Researcher: The target is an archaeal protein with a ribosomal protein eL8/eL30/eS12/Gadd45 domain: MAKKKDVGEELKVLRQKVQDGKAIVGKERVLKQLKSGTLSKVFLSSNCPEKVKEDIQYYAQLAKIPVIELEQNNVELGLFCKKNYFISVVGSIGE

The starting binder is a nanobody: QVQLQESGGGLVQAGGSLRLSCAASGNISDIDALGWYRQAPGKEREFVAAIQRNGGTGYADSVKGRFTISRDNAKNTVYLQMNSLKPEDTAVYYCASIDGLYWGQGTQVTVSS

Co-folded model of the target and the binder:
């Protein structure tokens, strides 16, 4: 688990990806992109359901994609991604 | 650099109302969303509510329907209207960016039974 300071730095990366339109939101879309190998990182909310987390971690490991567990819950992450719904999983593309 | 200053805390009876304010100054263009967090003695800090620059809002389940977050862009100020207050709402309330990078110093809210 990353330190609080390190998680804050990862959020800066995610913020830039959201602004650039390079954030993929939602479990199903992220899993699809993990199988195609186009993601650079995956971010999980603090309250991401355990089954969802296990699925994401499995495919991220196969794709050699880092998984960052955020301190923000799914309400906060949804707001961070400029959405009006809860988000537990976000993937970034590029780089 | 961003500065966040809370105000409006105090002592109120259960069932009462308070309105908290958070004035933001500095390079506020770097802030995606501002929110309120609270910490009761001996407990972990918890999310209360947040509002995006464009007006979108989100609330913790424990305050939904009782608290309303709003913003005044001309004043760079975010408000938390707290209605139907309960003793379990007693805490220090912090204004913060939801990315965790900027925090105010906190304002005490005490709800007596």
């Amino acid at each position: 688990m990353a330190k609080k300071k390190d998680v804050g730095e990862e959020l800066k990366v995610l913020r830039q990806k959201v602004q650039d339109g390079k954030a993929i939101v939602g479990k199903e879309r992220v899993l699809k992109q993990l199988k195609s190998g186009t993601l650079s990182k995956v971010f999980l909310s603090s309250n991401c359901p355990e089954k969802v987390k296990e699925d994401i971690q499995y495919y991220a490991q196969l794709a050699k994609i880092p998984v960052i567990e955020l301190e923000q819950n799914n309400v906060e992450l949804g707001l961070f991604c400029k959405k009006n719904y809860f988000i537990s999983v976000v993937g970034s593309i590029g780089e | 650099q961003v500065q966040l200053q809370e105000s409006g805390g105090g002592l109120v009876q259960a069932g009462g109302s308070l309105r908290l304010s958070c004035a933001a100054s500095g390079n506020i263009s770097d802030i995606d969303a501002l929110g309120w967090y609270r910490q009761a003695p001996g407990k972990e800090r918890e999310f209360v509510a947040a509002i995006q620059r464009n007006g979108g809002t989100g609330y913790a389940d424990s305050v939904k329907g009782r608290f309303t977050i709003s913003r005044d862009n001309a004043k760079n100020t975010v408000y938390l209207q707290m209605n139907s207050l309960k003793p379990e709402d007693t805490a220090v309330y912090y204004c913060a960016s939801i990315d965790g990078l900027y925090w105010g110093q906190g304002t005490q809210v005490t709800v007596s039974s």

What does the site look like?

Modeller: It is mostly helical, with the target's hydrophobic Leu11, Val75, Leu79 and Phe80 among its polar Arg15, Gln72 and Glu76. The binder's CDR1 meets Arg15, CDR2 meets Leu79, and CDR3 reaches Leu11, Gln72, Leu79 and Phe80, while framework residues cover Val75 and Glu76. Numbering is sequential along each chain, with no antibody scheme. All structures and changes in binding here are predictions, not measurements.

Researcher: What does the mutation G58Y do?

Modeller: Gly58, in the binder's CDR2, just brushes target Val75 and Leu79. With tyrosine, predicted affinity decreases sharply. No reliable pose emerges, though the ring may simply be too large for the space.

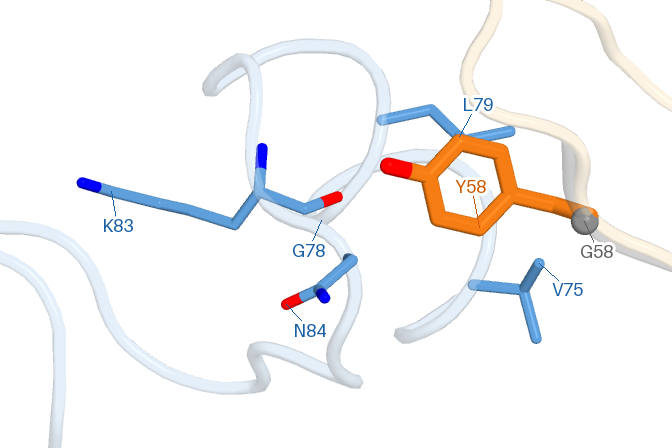
G58Y laid onto the parent's pose, with the old residue gray, the new one orange, and target Val75, Gly78, Leu79, Lys83 and Asn84 blue. Here and below, any dashes link polar atoms that lie close in one sampled model; only those that persist from model to model count as bonds in the text.

Researcher: And D32G, in CDR1?

Modeller: Asp32 rests against target Arg15. This candidate is predicted to bind worse than the parent sequence. Its placement is uncertain, but glycine removes a negative charge beside arginine and may loosen the loop.

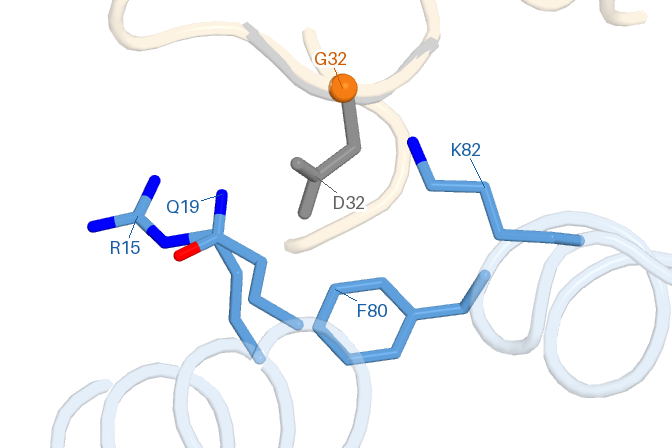
D32G laid onto the parent's pose, with target Arg15, Gln19, Phe80 and Lys82.

Researcher: What about I98S, in CDR3?

Modeller: Ile98 lies against target Leu79 and Phe80, and its backbone hydrogen-bonds to Gln72. The modelled interaction gets much weaker. The binder cannot be placed with confidence; serine is probably too small and polar to cover that hydrophobic patch.

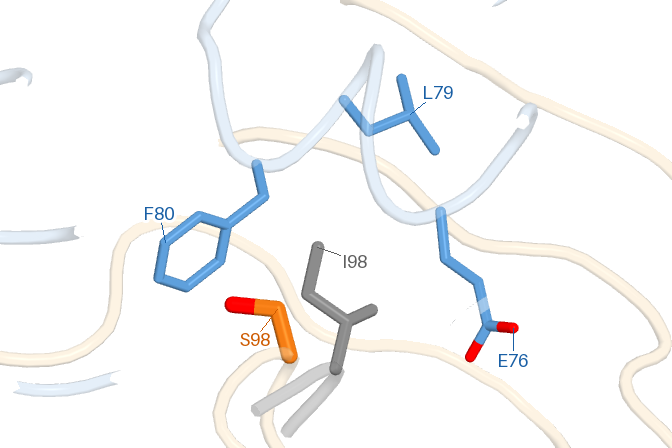
I98S laid onto the parent's pose, with target Glu76, Leu79 and Phe80.

Researcher: How does G100H fare in the same loop?

Modeller: Gly100 only grazes target Gln72. Predicted affinity increases with histidine, which fits against target Glu71 and Gln72 and hydrogen-bonds to Glu76. A ring that can donate hydrogen bonds likely suits this acidic patch. G100H joins the parent sequence.

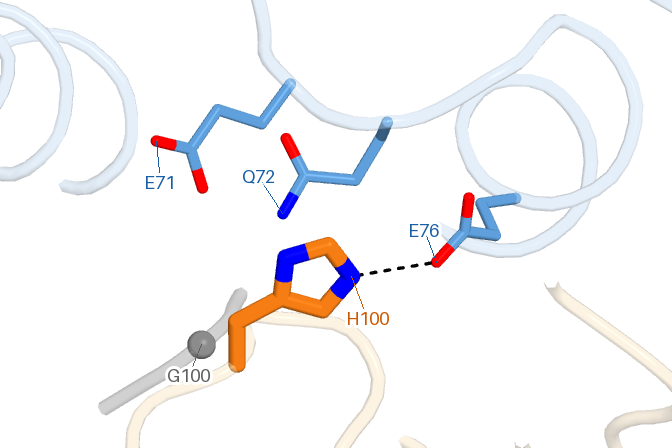
G100H with target Glu71, Gln72 and Glu76.

Researcher: What happens with G58Q on that background?

Modeller: Gly58 still has only faint contact with target Val75 and Leu79. Predicted affinity is much lower with glutamine. It does press against both residues, so the contacts alone don't explain the loss. Accommodating it may strain the surrounding interface.

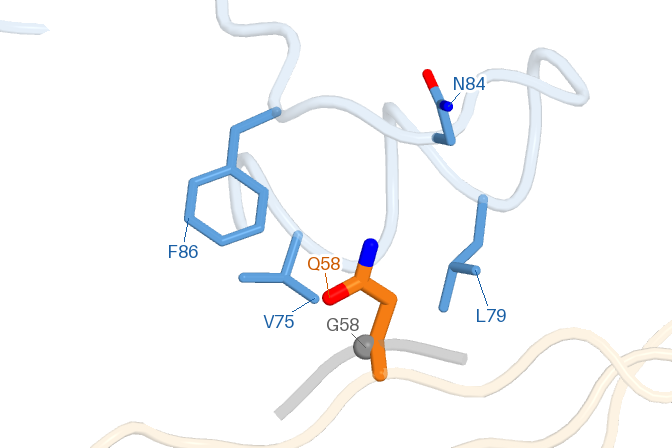
G58Q with target Val75, Leu79, Asn84 and Phe86.

Researcher: And a shorter side chain, G58T?

Modeller: This replaces the same glycine beside target Val75 and Leu79, and the candidate is predicted to bind far worse. There is no dependable pose. Even threonine may crowd the site, or the backbone may need glycine's freedom.

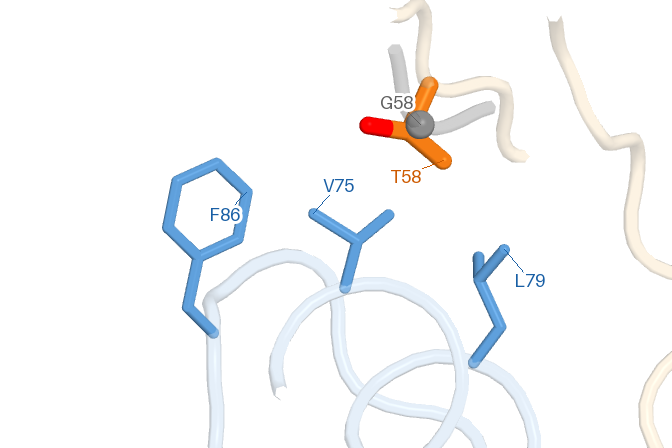
G58T with target Val75, Leu79 and Phe86.

Researcher: What does I98P do?

Modeller: Ile98 supplies a backbone hydrogen bond to target Gln72 and covers Leu79 and Phe80. Predicted affinity decreases steeply, and the binding geometry is unresolved. Proline lacks a backbone NH and restricts the chain, so it could disturb both the bonding and the packing.

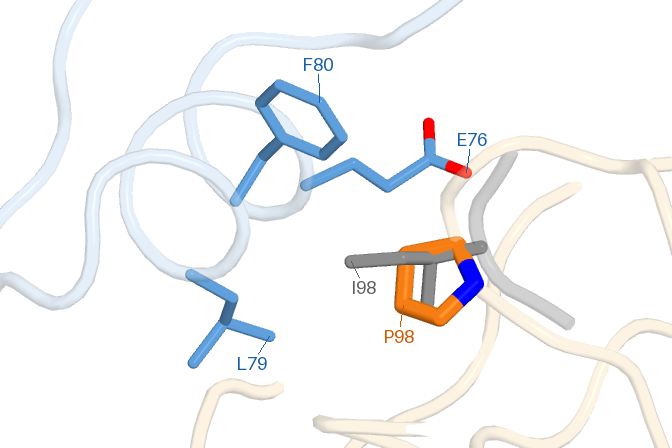
I98P with target Glu76, Leu79 and Phe80.

Researcher: How about the hydrophobic mutation G58I?

Modeller: Gly58 skims target Val75 and Leu79, both hydrophobic themselves. With isoleucine the modelled interaction becomes far weaker, and no clear pose is found. Matching the neighbours' chemistry probably cannot make up for a lack of room.

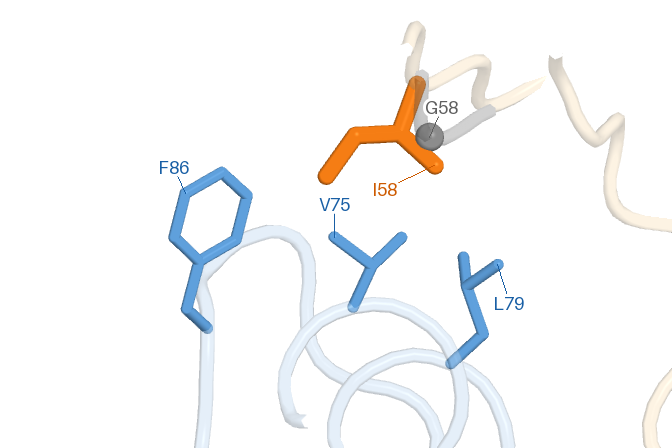
G58I with target Val75, Leu79 and Phe86.

Researcher: And I98M?

Modeller: The parent's Ile98 contacts target Leu79 and Phe80 and bonds to Gln72. Predicted affinity is lower with methionine. It keeps the backbone bond and the Leu79 contact, but leans on Glu76 in place of Phe80. The loss is milder than with serine or proline, perhaps because a flexible hydrophobic chain partly stands in for isoleucine.

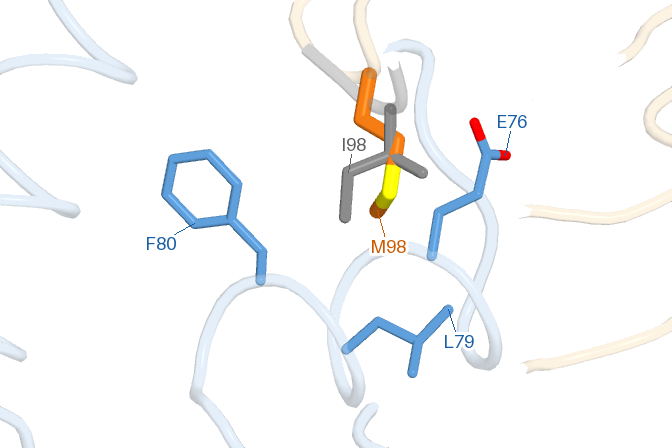
I98M with target Glu76, Leu79 and Phe80.

Researcher: What comes of H100N?

Modeller: His100 sits against target Glu71 and Gln72 and hydrogen-bonds to Glu76. The candidate is predicted to bind worse. Asparagine makes a hydrogen bond to Glu71, which apparently does not repay the lost ring packing and Glu76 bond.

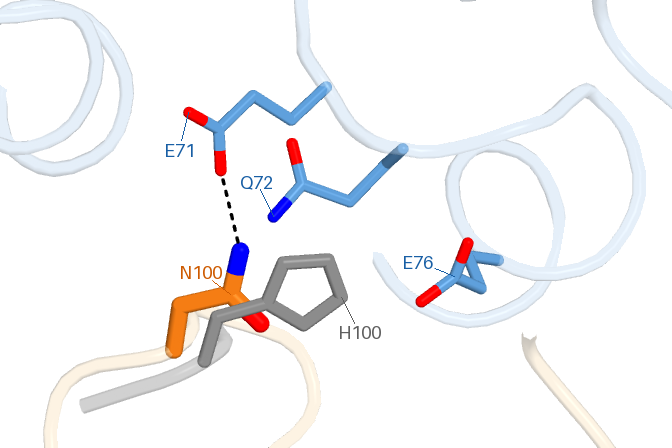
H100N with target Glu71, Gln72 and Glu76.

Researcher: And Y59L, in CDR2?

Modeller: Tyr59 hardly reaches target Val75. Predicted affinity is essentially unchanged. Leucine is just as peripheral, which suggests this side chain adds little to the interface. The parent sequence keeps tyrosine.

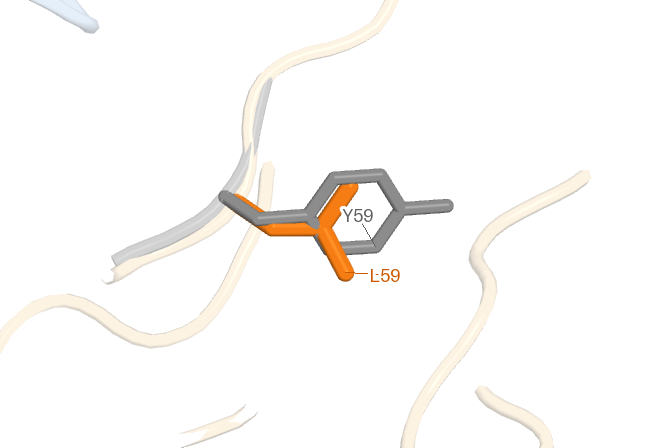
Y59L, with no target residue near enough to be drawn.

Researcher: What does H100S do?

Modeller: It removes the histidine that spans target Glu71, Gln72 and Glu76. The modelled interaction gets much weaker. Serine is left with a hydrogen bond to Gln72 and is probably too short to engage the glutamates.

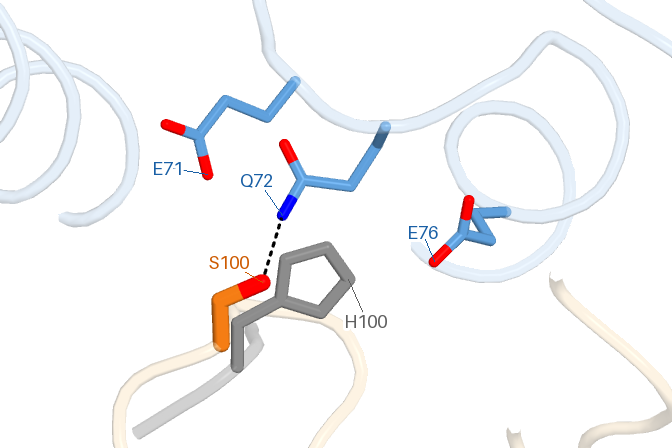
H100S with target Glu71, Gln72 and Glu76.

Researcher: How about A33I, in CDR1?

Modeller: Ala33 has no consistent contact with the target. This candidate is predicted to bind better. Ile33 reaches target Leu79, while binder Ile98 shifts from Leu79 to Glu76 and binder Asp32 loses a salt bridge with target Arg15. The new hydrophobic contact may outweigh those losses, although the rearrangement makes the cause hard to isolate. A33I is carried forward alongside G100H.

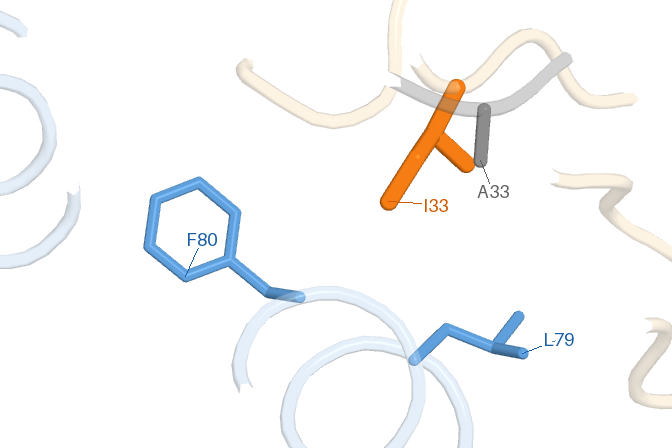
A33I with target Leu79 and Phe80.

Researcher: What happens with I98H in this parent sequence?

Modeller: Ile98 now rests on target Glu76 and retains its backbone bond to Gln72. Predicted affinity is far lower with histidine. It keeps that bond, contacts target Glu76 and Phe80, and hydrogen-bonds to the Glu76 backbone, so the contacts don't account for the result. Burying a polar ring here may cost more than it returns.

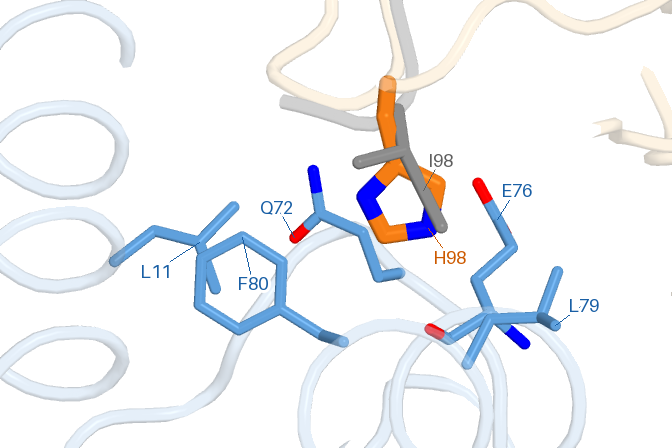
I98H with target Leu11, Gln72, Glu76, Leu79 and Phe80.

Researcher: And A50S, in CDR2?

Modeller: Ala50 lightly touches target Leu79. Predicted affinity decreases greatly. Serine makes only glancing contact with target Glu76 and Leu79, which reveals little. One possibility is that its hydroxyl is shielded from water without finding a partner.

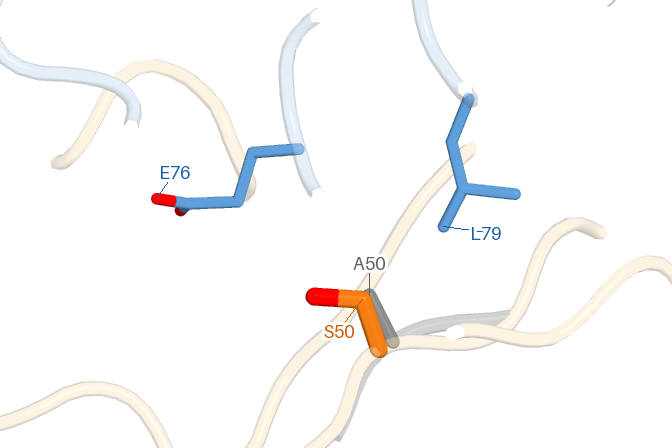
A50S with target Glu76 and Leu79.

Researcher: What about G58H?

Modeller: Gly58 remains at the margin of contact with target Val75 and Leu79. The histidine candidate is predicted to bind much worse and has no trustworthy pose. As with the other replacements here, limited space or a need for glycine's backbone geometry is the likely cause.

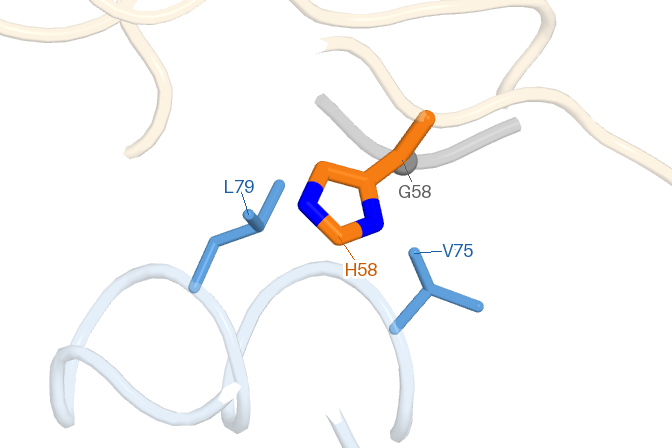
G58H with target Val75 and Leu79.

Researcher: How does D99I, in CDR3, fare?

Modeller: In the current parent sequence, Asp99 only brushes target Leu11 and Gln72. The modelled interaction gets stronger. Ile99 nestles against target Leu11, Lys12 and Phe80, and its backbone hydrogen-bonds to Gln72. Elsewhere, binder Ser29 gains a backbone hydrogen bond and Asp30 a salt bridge, both to target Arg15, and binder Tyr102 bonds to target Lys12. Binder Ile33 loses its contact with Leu79. Isoleucine probably suits the leucine, the phenylalanine and the lysine's hydrocarbon stem better than a carboxylate does. The mutation is kept.

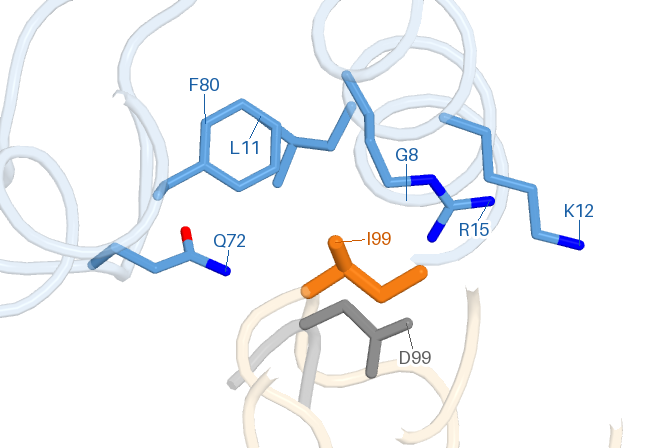
D99I with target Gly8, Leu11, Lys12, Arg15, Gln72 and Phe80.

Researcher: Which design is best overall?

Modeller: The one combining A33I, D99I and G100H. Its predicted affinity is much higher than the starting binder's, and its interface is modelled with confidence. Its sequence is: QVQLQESGGGLVQAGGSLRLSCAASGNISDIDILGWYRQAPGKEREFVAAIQRNGGTGYADSVKGRFTISRDNAKNTVYLQMNSLKPEDTAVYYCASIIHLYWGQGTQVTVSS

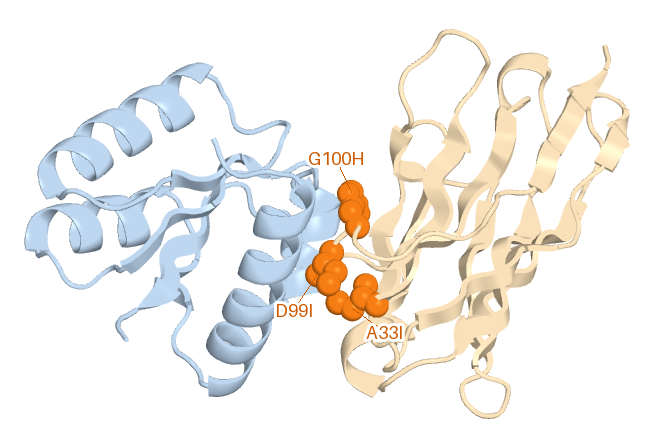
The final complex, with the target pale blue, the binder pale orange and the side chains from A33I, D99I and G100H as orange spheres.

Researcher: So what does this target want from a binder?

Modeller: The predictions favor a CDR3 with isoleucine at 98 and 99, both bonding through the backbone to target Gln72, with Ile99 covering Leu11 and Phe80. At 100 they favor histidine, which packs and hydrogen-bonds at the target's Glu71 and Glu76 patch. Isoleucine is also preferred to alanine at 33, although its direct contact does not persist.

Around these, binder Tyr37 and Phe47 cover target Glu76 and Val75, and binder Gln52 holds Leu79. Binder Ser29 and Asp30 engage target Arg15, while binder Leu101 and Tyr102 meet the target's Lys5, Gly8 and Lys12. No candidate tests those binder positions. Binder Asp32, favored over glycine, ends up paired with target Lys82.

The predictions argue against adding a side chain at binder Gly58, putting serine at 50, shrinking His100, or replacing Ile98, especially with a polar residue or proline. Extra contacts alone are a poor guide, since G58Q and I98H both add some and are predicted to bind far worse.